The target, a bacterial HNH domain-containing protein: MNKLAKLRIQSAIAQQGCCFYCGLKMIEPTLPELSQSSAPTRWRKFLRCTAEHLTARQQQGRDVAPNIVAACWWCNSRRHRGREEKAPDSLRYRQRVQSLMKKGCWHPAGRLVVDLHANHSR

The starting minibinder, 63 residues long: YNMEFLKGFSDEEIKAKIRFMLTDLDNGNDPMFDEEKSEEGRYYTWMFMFIWDNFDDLFVEAM

Backbone model:
Amino acid sequence: MNKLAKLRIQSAIAQQGCCFYCGLKMIEPTLPELSQSSAPTRWRKFLRCTAEHLTARQQQGRDVAPNIVAACWWCNSRRHRGREEKAPDSLRYRQRVQSLMKKGCWHPAGRLVVDLHANHSR
Amino acid sequence: YNMEFLKGFSDEEIKAKIRFMLTDLDNGNDPMFDEEKSEEGRYYTWMFMFIWDNFDDLFVEAM
Repeated sequence: MNKLAKLRIQSAIAQQGCCFYCGLKMIEPTLPELSQSSAPTRWRKFLRCTAEHLTARQQQGRDVAPNIVAACWWCNSRRHRGREEKAPDSLRYRQRVQSLMKKGCWHPAGRLVVDLHANHSR
Repeated sequence: YNMEFLKGFSDEEIKAKIRFMLTDLDNGNDPMFDEEKSEEGRYYTWMFMFIWDNFDDLFVEAM
């Protein structure tokens, strides 16, 4: 398992399997006890656990523990898409994501019953 | 990619596109969304996100 994959797994464990941004339980095959098991097939790709760079590689962010959190594919992709603009600040982005999650407006799987208070890594 | 041309489609045409994409996702196969391996995957991922951002009412209706 490569270094970035180890950092992803370590972060996912520290986050109890929940996405750093939206708080949904992610799918991580190497951690079946922490993985989302009830999501409809249509949303499983969007719930896949990814290694999220808090400082993007385009901005010289490195593959080191302080710069890596576990985030679902949807949150990671939406933060970094549109490479002509800088990715939004990670903490402001997290606040925006969590606000929209309360409205059910952020994640396609966001209509799953998820207790956001179970996300203790805030 | 510029996806603004989608605003020229009818509601039913947009819902048909949504259902097509959801059906592909339901099959557990994601070649349409394999953006790291194909431009087609990247294009459809951009389309999906644009529809999500701009046609959320139709997304709900199609689901």

The site on the target combines aromatic side chains (Trp43, Phe46, Trp73, Trp74) with positively charged ones (Arg42, Lys45, Arg78, Arg81) and the stretch around Trp106. All structures and effects on binding described here come from computation rather than experiment. Each step alters the template, meaning the best design so far, and is compared with it.

## Step 1: Position 52

What follows from changing binder Trp52 to Ser? This is expected to hurt binding greatly. From helix 3, the tryptophan lies against target Trp74, Trp106, His107 and Pro108 and hydrogen-bonds to the Trp106 backbone. The variant cannot be placed reliably, probably because serine is too small to fill that space.

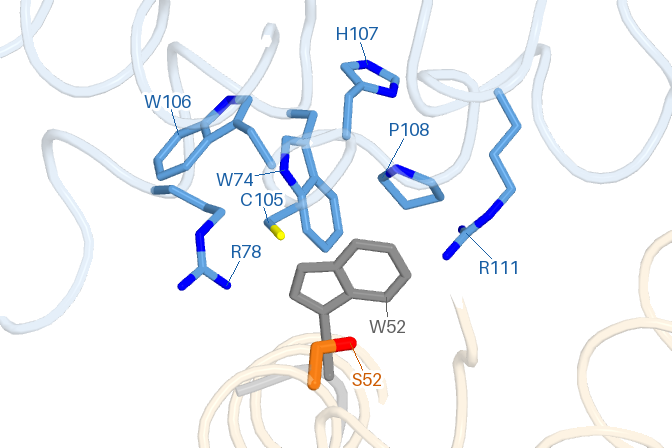
Trp52 to Ser, overlaid on the template's pose, with the old side chain gray, the new one orange and target residues including Trp74, Trp106 and Pro108 blue. These views use one predicted model apiece and draw its polar contacts as dashes; the text follows the consensus of the predictions, so the two can differ.

## Step 2: Positions 46 and 52

How does the binder fare with Trp46 to Asp and Trp52 to Ile? The pair is expected to hurt badly, and no dependable complex emerges. In helix 3, it removes both the ring resting on target Arg81 and Gly82 and the ring that hydrogen-bonds to target Trp106. This step cannot separate their effects.

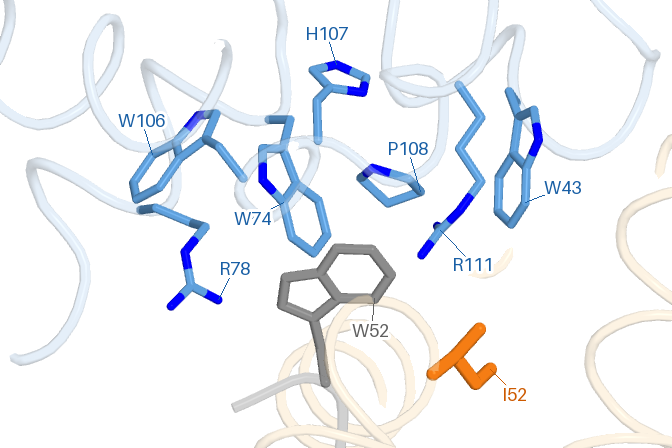
Trp52 to Ile, overlaid on the template's pose, with target Trp74, Trp106 and Pro108.

## Step 3: Positions 30 and 60

What about binder Asp30 to Phe with Val60 to Glu? Together they are expected to hurt severely. Asp30, in a loop, forms a salt bridge with target Lys45 that phenylalanine cannot make, while Val60 in helix 4 only grazes target Arg111. The variant's placement is uncertain, and neither substitution can be singled out.

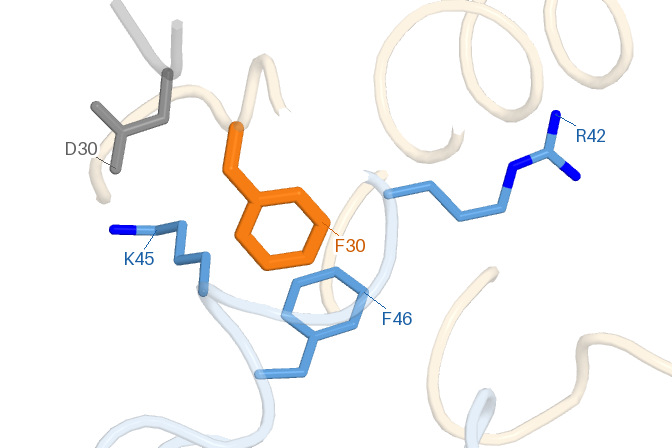
Asp30 to Phe, overlaid on the template's pose, with target Arg42, Lys45 and Phe46.

## Step 4: Position 46

What does binder Trp46 to Asp do alone? It is expected to help, and it enters the template. Packing against target Arg81 and Gly82 gives way to a salt bridge with Arg81, a plausible source of the gain. Binder Thr45 now meets that arginine too, and binder Arg42 gains a backbone hydrogen bond to it, although their like charges come close. This points to Trp52 to Ile as the likely problem in step 2.

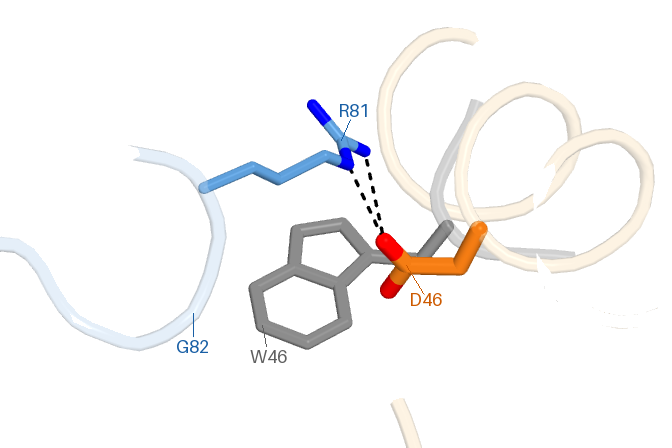
Trp46 to Asp, with target Arg81 and Gly82.

## Step 5: Positions 46 and 48

What happens with binder Asp46 to Glu and Phe48 to Tyr? These helix 3 substitutions are expected to hurt greatly. One lengthens the acid paired with target Arg81, and the other adds a hydroxyl to a ring lying against target Phe46 and Trp74. Either could disturb the fit, but there is no trustworthy model to show how.

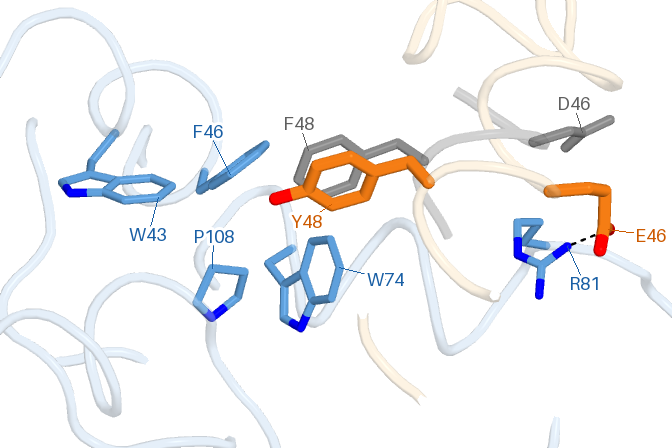
Phe48 to Tyr and Asp46 to Glu, with target Phe46, Trp74 and Arg81.

## Step 6: Position 30

Does changing binder Asp30 to Glu matter? It is expected to help, and it is carried forward. In the current template, this loop aspartate no longer holds a lasting contact with the target, and glutamate makes none either. The contacts leave the gain unexplained.

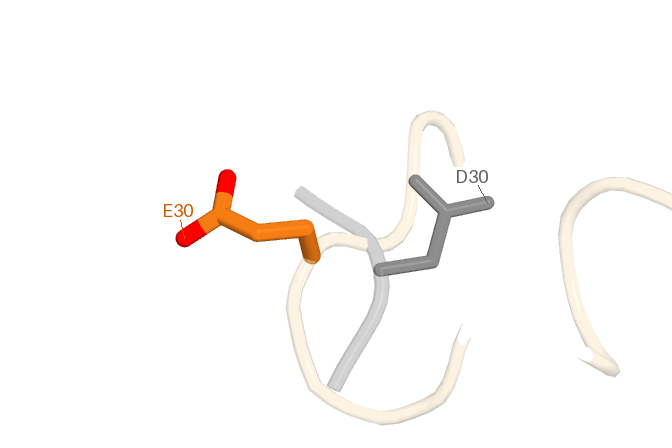
Asp30 to Glu, with no target residue near enough to draw.

## Step 7: Positions 25, 49 and 63

How do binder Leu25 to Ile, Met49 to Trp and Met63 to Gln act together? They are expected to hurt badly, leaving the binding mode unresolved. Leu25 in helix 2 touches target Arg42 and Phe46, Met49 in helix 3 sits among target Trp73, Trp74, Arg78 and Arg81, and the terminal Met63 meets target Trp43 and Arg111. Altered branching, extra bulk or added polarity could each be responsible.

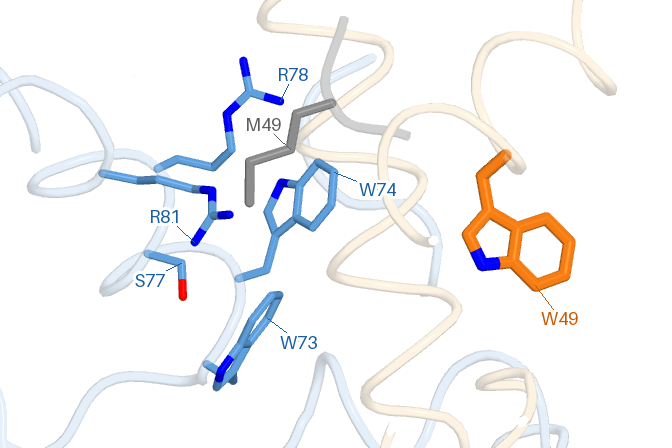
Met49 to Trp, overlaid on the template's pose, with target Trp73, Trp74, Arg78 and Arg81.

## Step 8: Position 22

What is the effect of binder Leu22 to Lys? It is expected to hurt severely, with no reliable bound arrangement. This helix 2 leucine rests against target Arg42 and Trp43. Lysine probably weakens that nonpolar contact while bringing a positive charge beside the arginine.

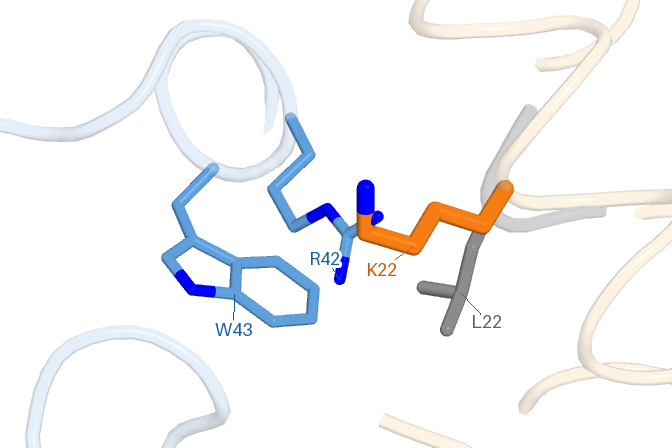
Leu22 to Lys, overlaid on the template's pose, with target Arg42 and Trp43.

## Step 9: Position 48

How does the template respond to Phe48 to Ile? The substitution is expected to hurt greatly. The binder's ring contacts target Phe46, Trp74 and Pro108, and the variant finds no convincing placement. In this template, the smaller, branched side chain may cover that surface poorly.

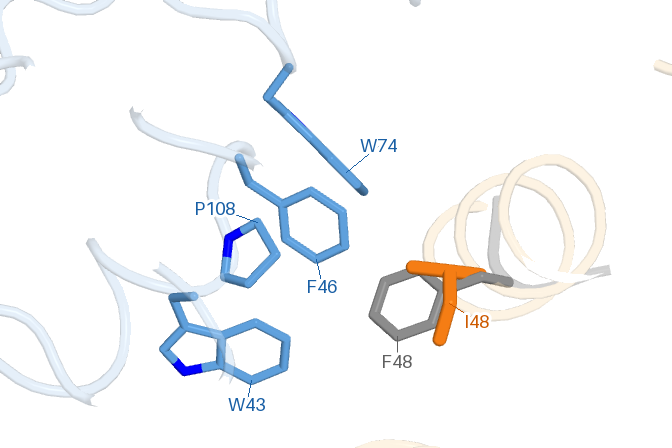
Phe48 to Ile, with target Trp43, Phe46, Trp74 and Pro108.

## Step 10: Position 46

What does binder Asp46 to Glu do by itself? It is expected to hurt badly. Aspartate pairs with target Arg81, whereas glutamate keeps no stable target contact. Since the charge is unchanged, the extra length probably spoils the geometry.

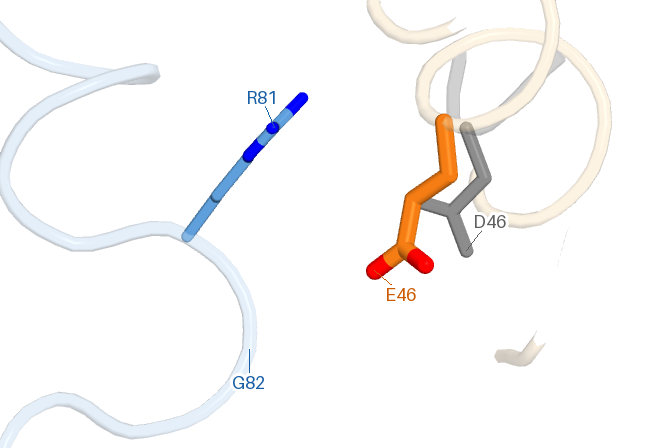
Asp46 to Glu, with target Arg81 and Gly82.

## Step 11: Positions 35, 48 and 56

What comes of combining binder Glu35 to Asp, Phe48 to Ile and Asp56 to His? The combination is expected to help, and all three join the template. Loop residue 35 keeps its salt bridge with target Arg81, adds one with Lys45, hydrogen-bonds to Trp73 and lies against both Trp73 and Arg81. Ile48 retains target Phe46 and Trp74 but loses Pro108. In helix 4, His56 rests on target Cys105, where aspartate only skimmed His117.

The binder also shifts. Its Asp26 hydrogen-bonds to the target Arg42 backbone, Met49 reaches target Ser77, and Trp52 trades target Arg111 for Cys105. Given step 9, isoleucine's effect seems to depend on the accompanying substitutions.

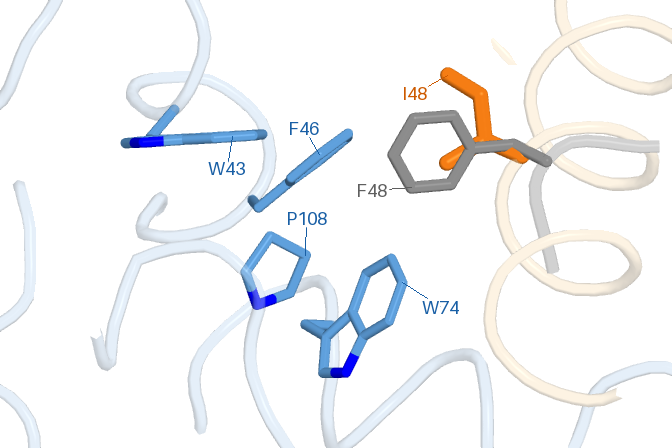
Phe48 to Ile, beside target Trp43, Phe46, Trp74 and Pro108.

## Step 12: Position 49

What results from binder Met49 to Ala? This is expected to hurt severely. Methionine spans target Trp73, Trp74, Ser77, Arg78 and Arg81, while alanine reaches only Arg78. The short side chain probably leaves a gap beside the two tryptophans.

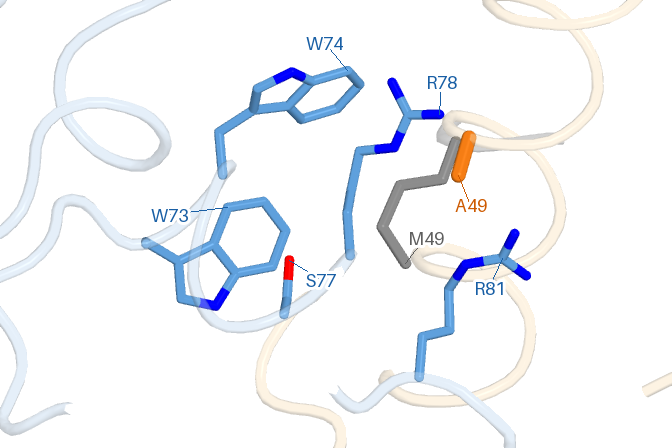
Met49 to Ala, with target Trp73, Trp74, Ser77, Arg78 and Arg81.

## Step 13: Positions 9, 35 and 48

How do binder Phe9 to Leu, Asp35 to Glu and Ile48 to Phe fare? The set is expected to hurt greatly. Loop position 9 has no persistent target contact in either form. Glu35 keeps only the salt bridge to target Arg81, losing Lys45 and Trp73, while Phe48 adds target Trp43 and Pro108. Binder Asp26 and Met63 also lose hydrogen bonds to target Arg42. The polar losses may outweigh the added packing, though no substitution is isolated.

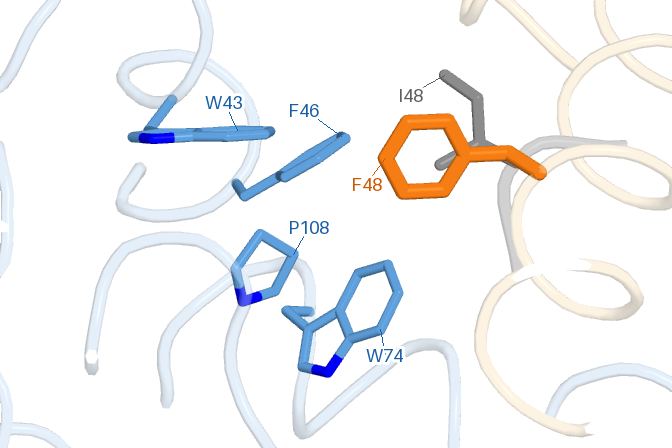
Ile48 to Phe, with target Trp43, Phe46, Trp74 and Pro108.

## Step 14: Position 42

What about changing the binder's own Arg42 to Tyr? It is expected to hurt badly. This helix 3 arginine leans on target Arg81 despite their like charges, and tyrosine makes no lasting contact. Binder Asp35 also stops packing against target Trp73. New contacts from binder Glu30 and Asp34 to target Lys45 apparently do not compensate.

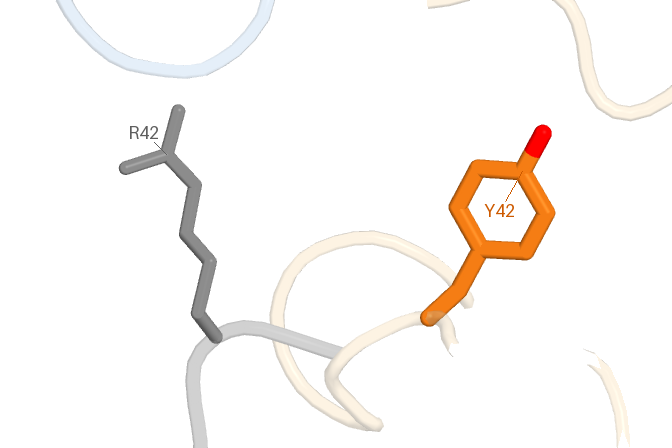
Binder Arg42 to Tyr, with the old binder overlaid on the new pose and no target residue near enough to draw.

## Step 15: Positions 24 and 35

What happens with binder Asp24 to Ala and Asp35 to Lys? The pair is expected to help, and both are kept. Position 24 in helix 2 has no regular target contact before or after. Position 35 gives up target Lys45, Trp73 and Arg81 to lie against Ser77.

Elsewhere, binder Glu30 gains packing with target Lys45 and a salt bridge with target Arg48, and binder Phe33 meets target Trp73. Binder Asp46 and Met49 lose their links to target Arg81, and Asp26 loses its hydrogen bond to target Arg42. The rearranged loop contacts may offset these losses, but neither substitution can be credited alone.

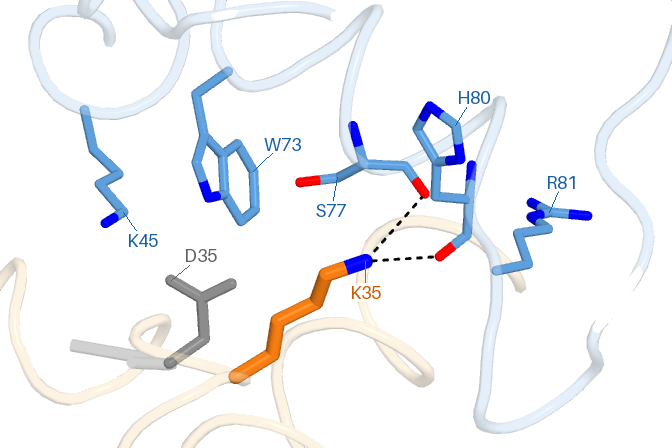
Asp35 to Lys, with target Lys45, Trp73, Ser77, His80 and Arg81.

## Step 16: Positions 56 and 59

What do binder His56 to Gln and Phe59 to Trp do? These helix 4 substitutions are expected to hurt. Trp59 settles against target Trp43 and Pro108, where phenylalanine only brushed Trp43. However, Gln56 retains little of histidine's contact with target Cys105, and binder Met63 loses its backbone hydrogen bond to target Arg42. Those losses may exceed the gain.

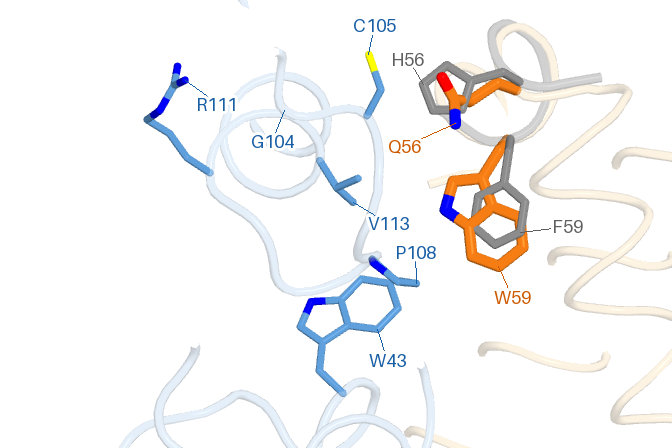
Phe59 to Trp and His56 to Gln, with target Trp43, Cys105 and Pro108.

## What this target wants

The best design is the one from step 15: YNMEFLKGFSDEEIKAKIRFMLTALDNGNEPMFDKEKSEEGRYYTDMIMFIWDNFHDLFVEAM

It carries Asp24 to Ala, Asp30 to Glu, Glu35 to Lys, Trp46 to Asp, Phe48 to Ile and Asp56 to His. Its interface is confidently modelled, and it is predicted to bind far better than the start.

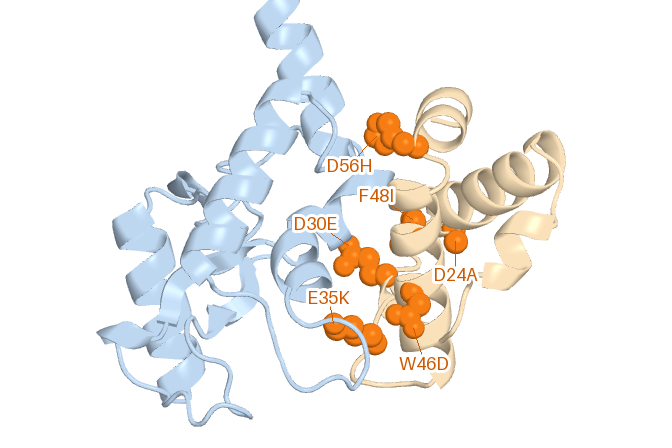
The final complex, with the target pale blue, the binder pale orange and side chains that differ from the start as orange spheres.

The predictions favor a nonpolar center on the binder: tryptophan at 52 against target Trp74 and Cys105 through Pro108, methionine at 49 against target Trp74, Ser77 and Arg78, and leucines at 22 and 25 over target Arg42, Trp43 and Phe46. Position 48 takes phenylalanine or isoleucine, depending on the surrounding sequence.

Around that center, they favor acids facing the target's positive charges. Binder Asp26 pairs with target Arg42, Glu30 with Arg48, Asp34 with Lys45, Glu39 with Arg83, and Asp53 with Arg78 and Arg81. Aspartate is preferred to tryptophan or glutamate at binder position 46, although its salt bridge is absent from the final model. Charge alone is an incomplete guide, since the best binder also carries Lys35 and Arg42.

The predictions argue against shrinking binder Trp52 or Met49, placing lysine at 22 or tyrosine at 42, and treating aspartate and glutamate as interchangeable.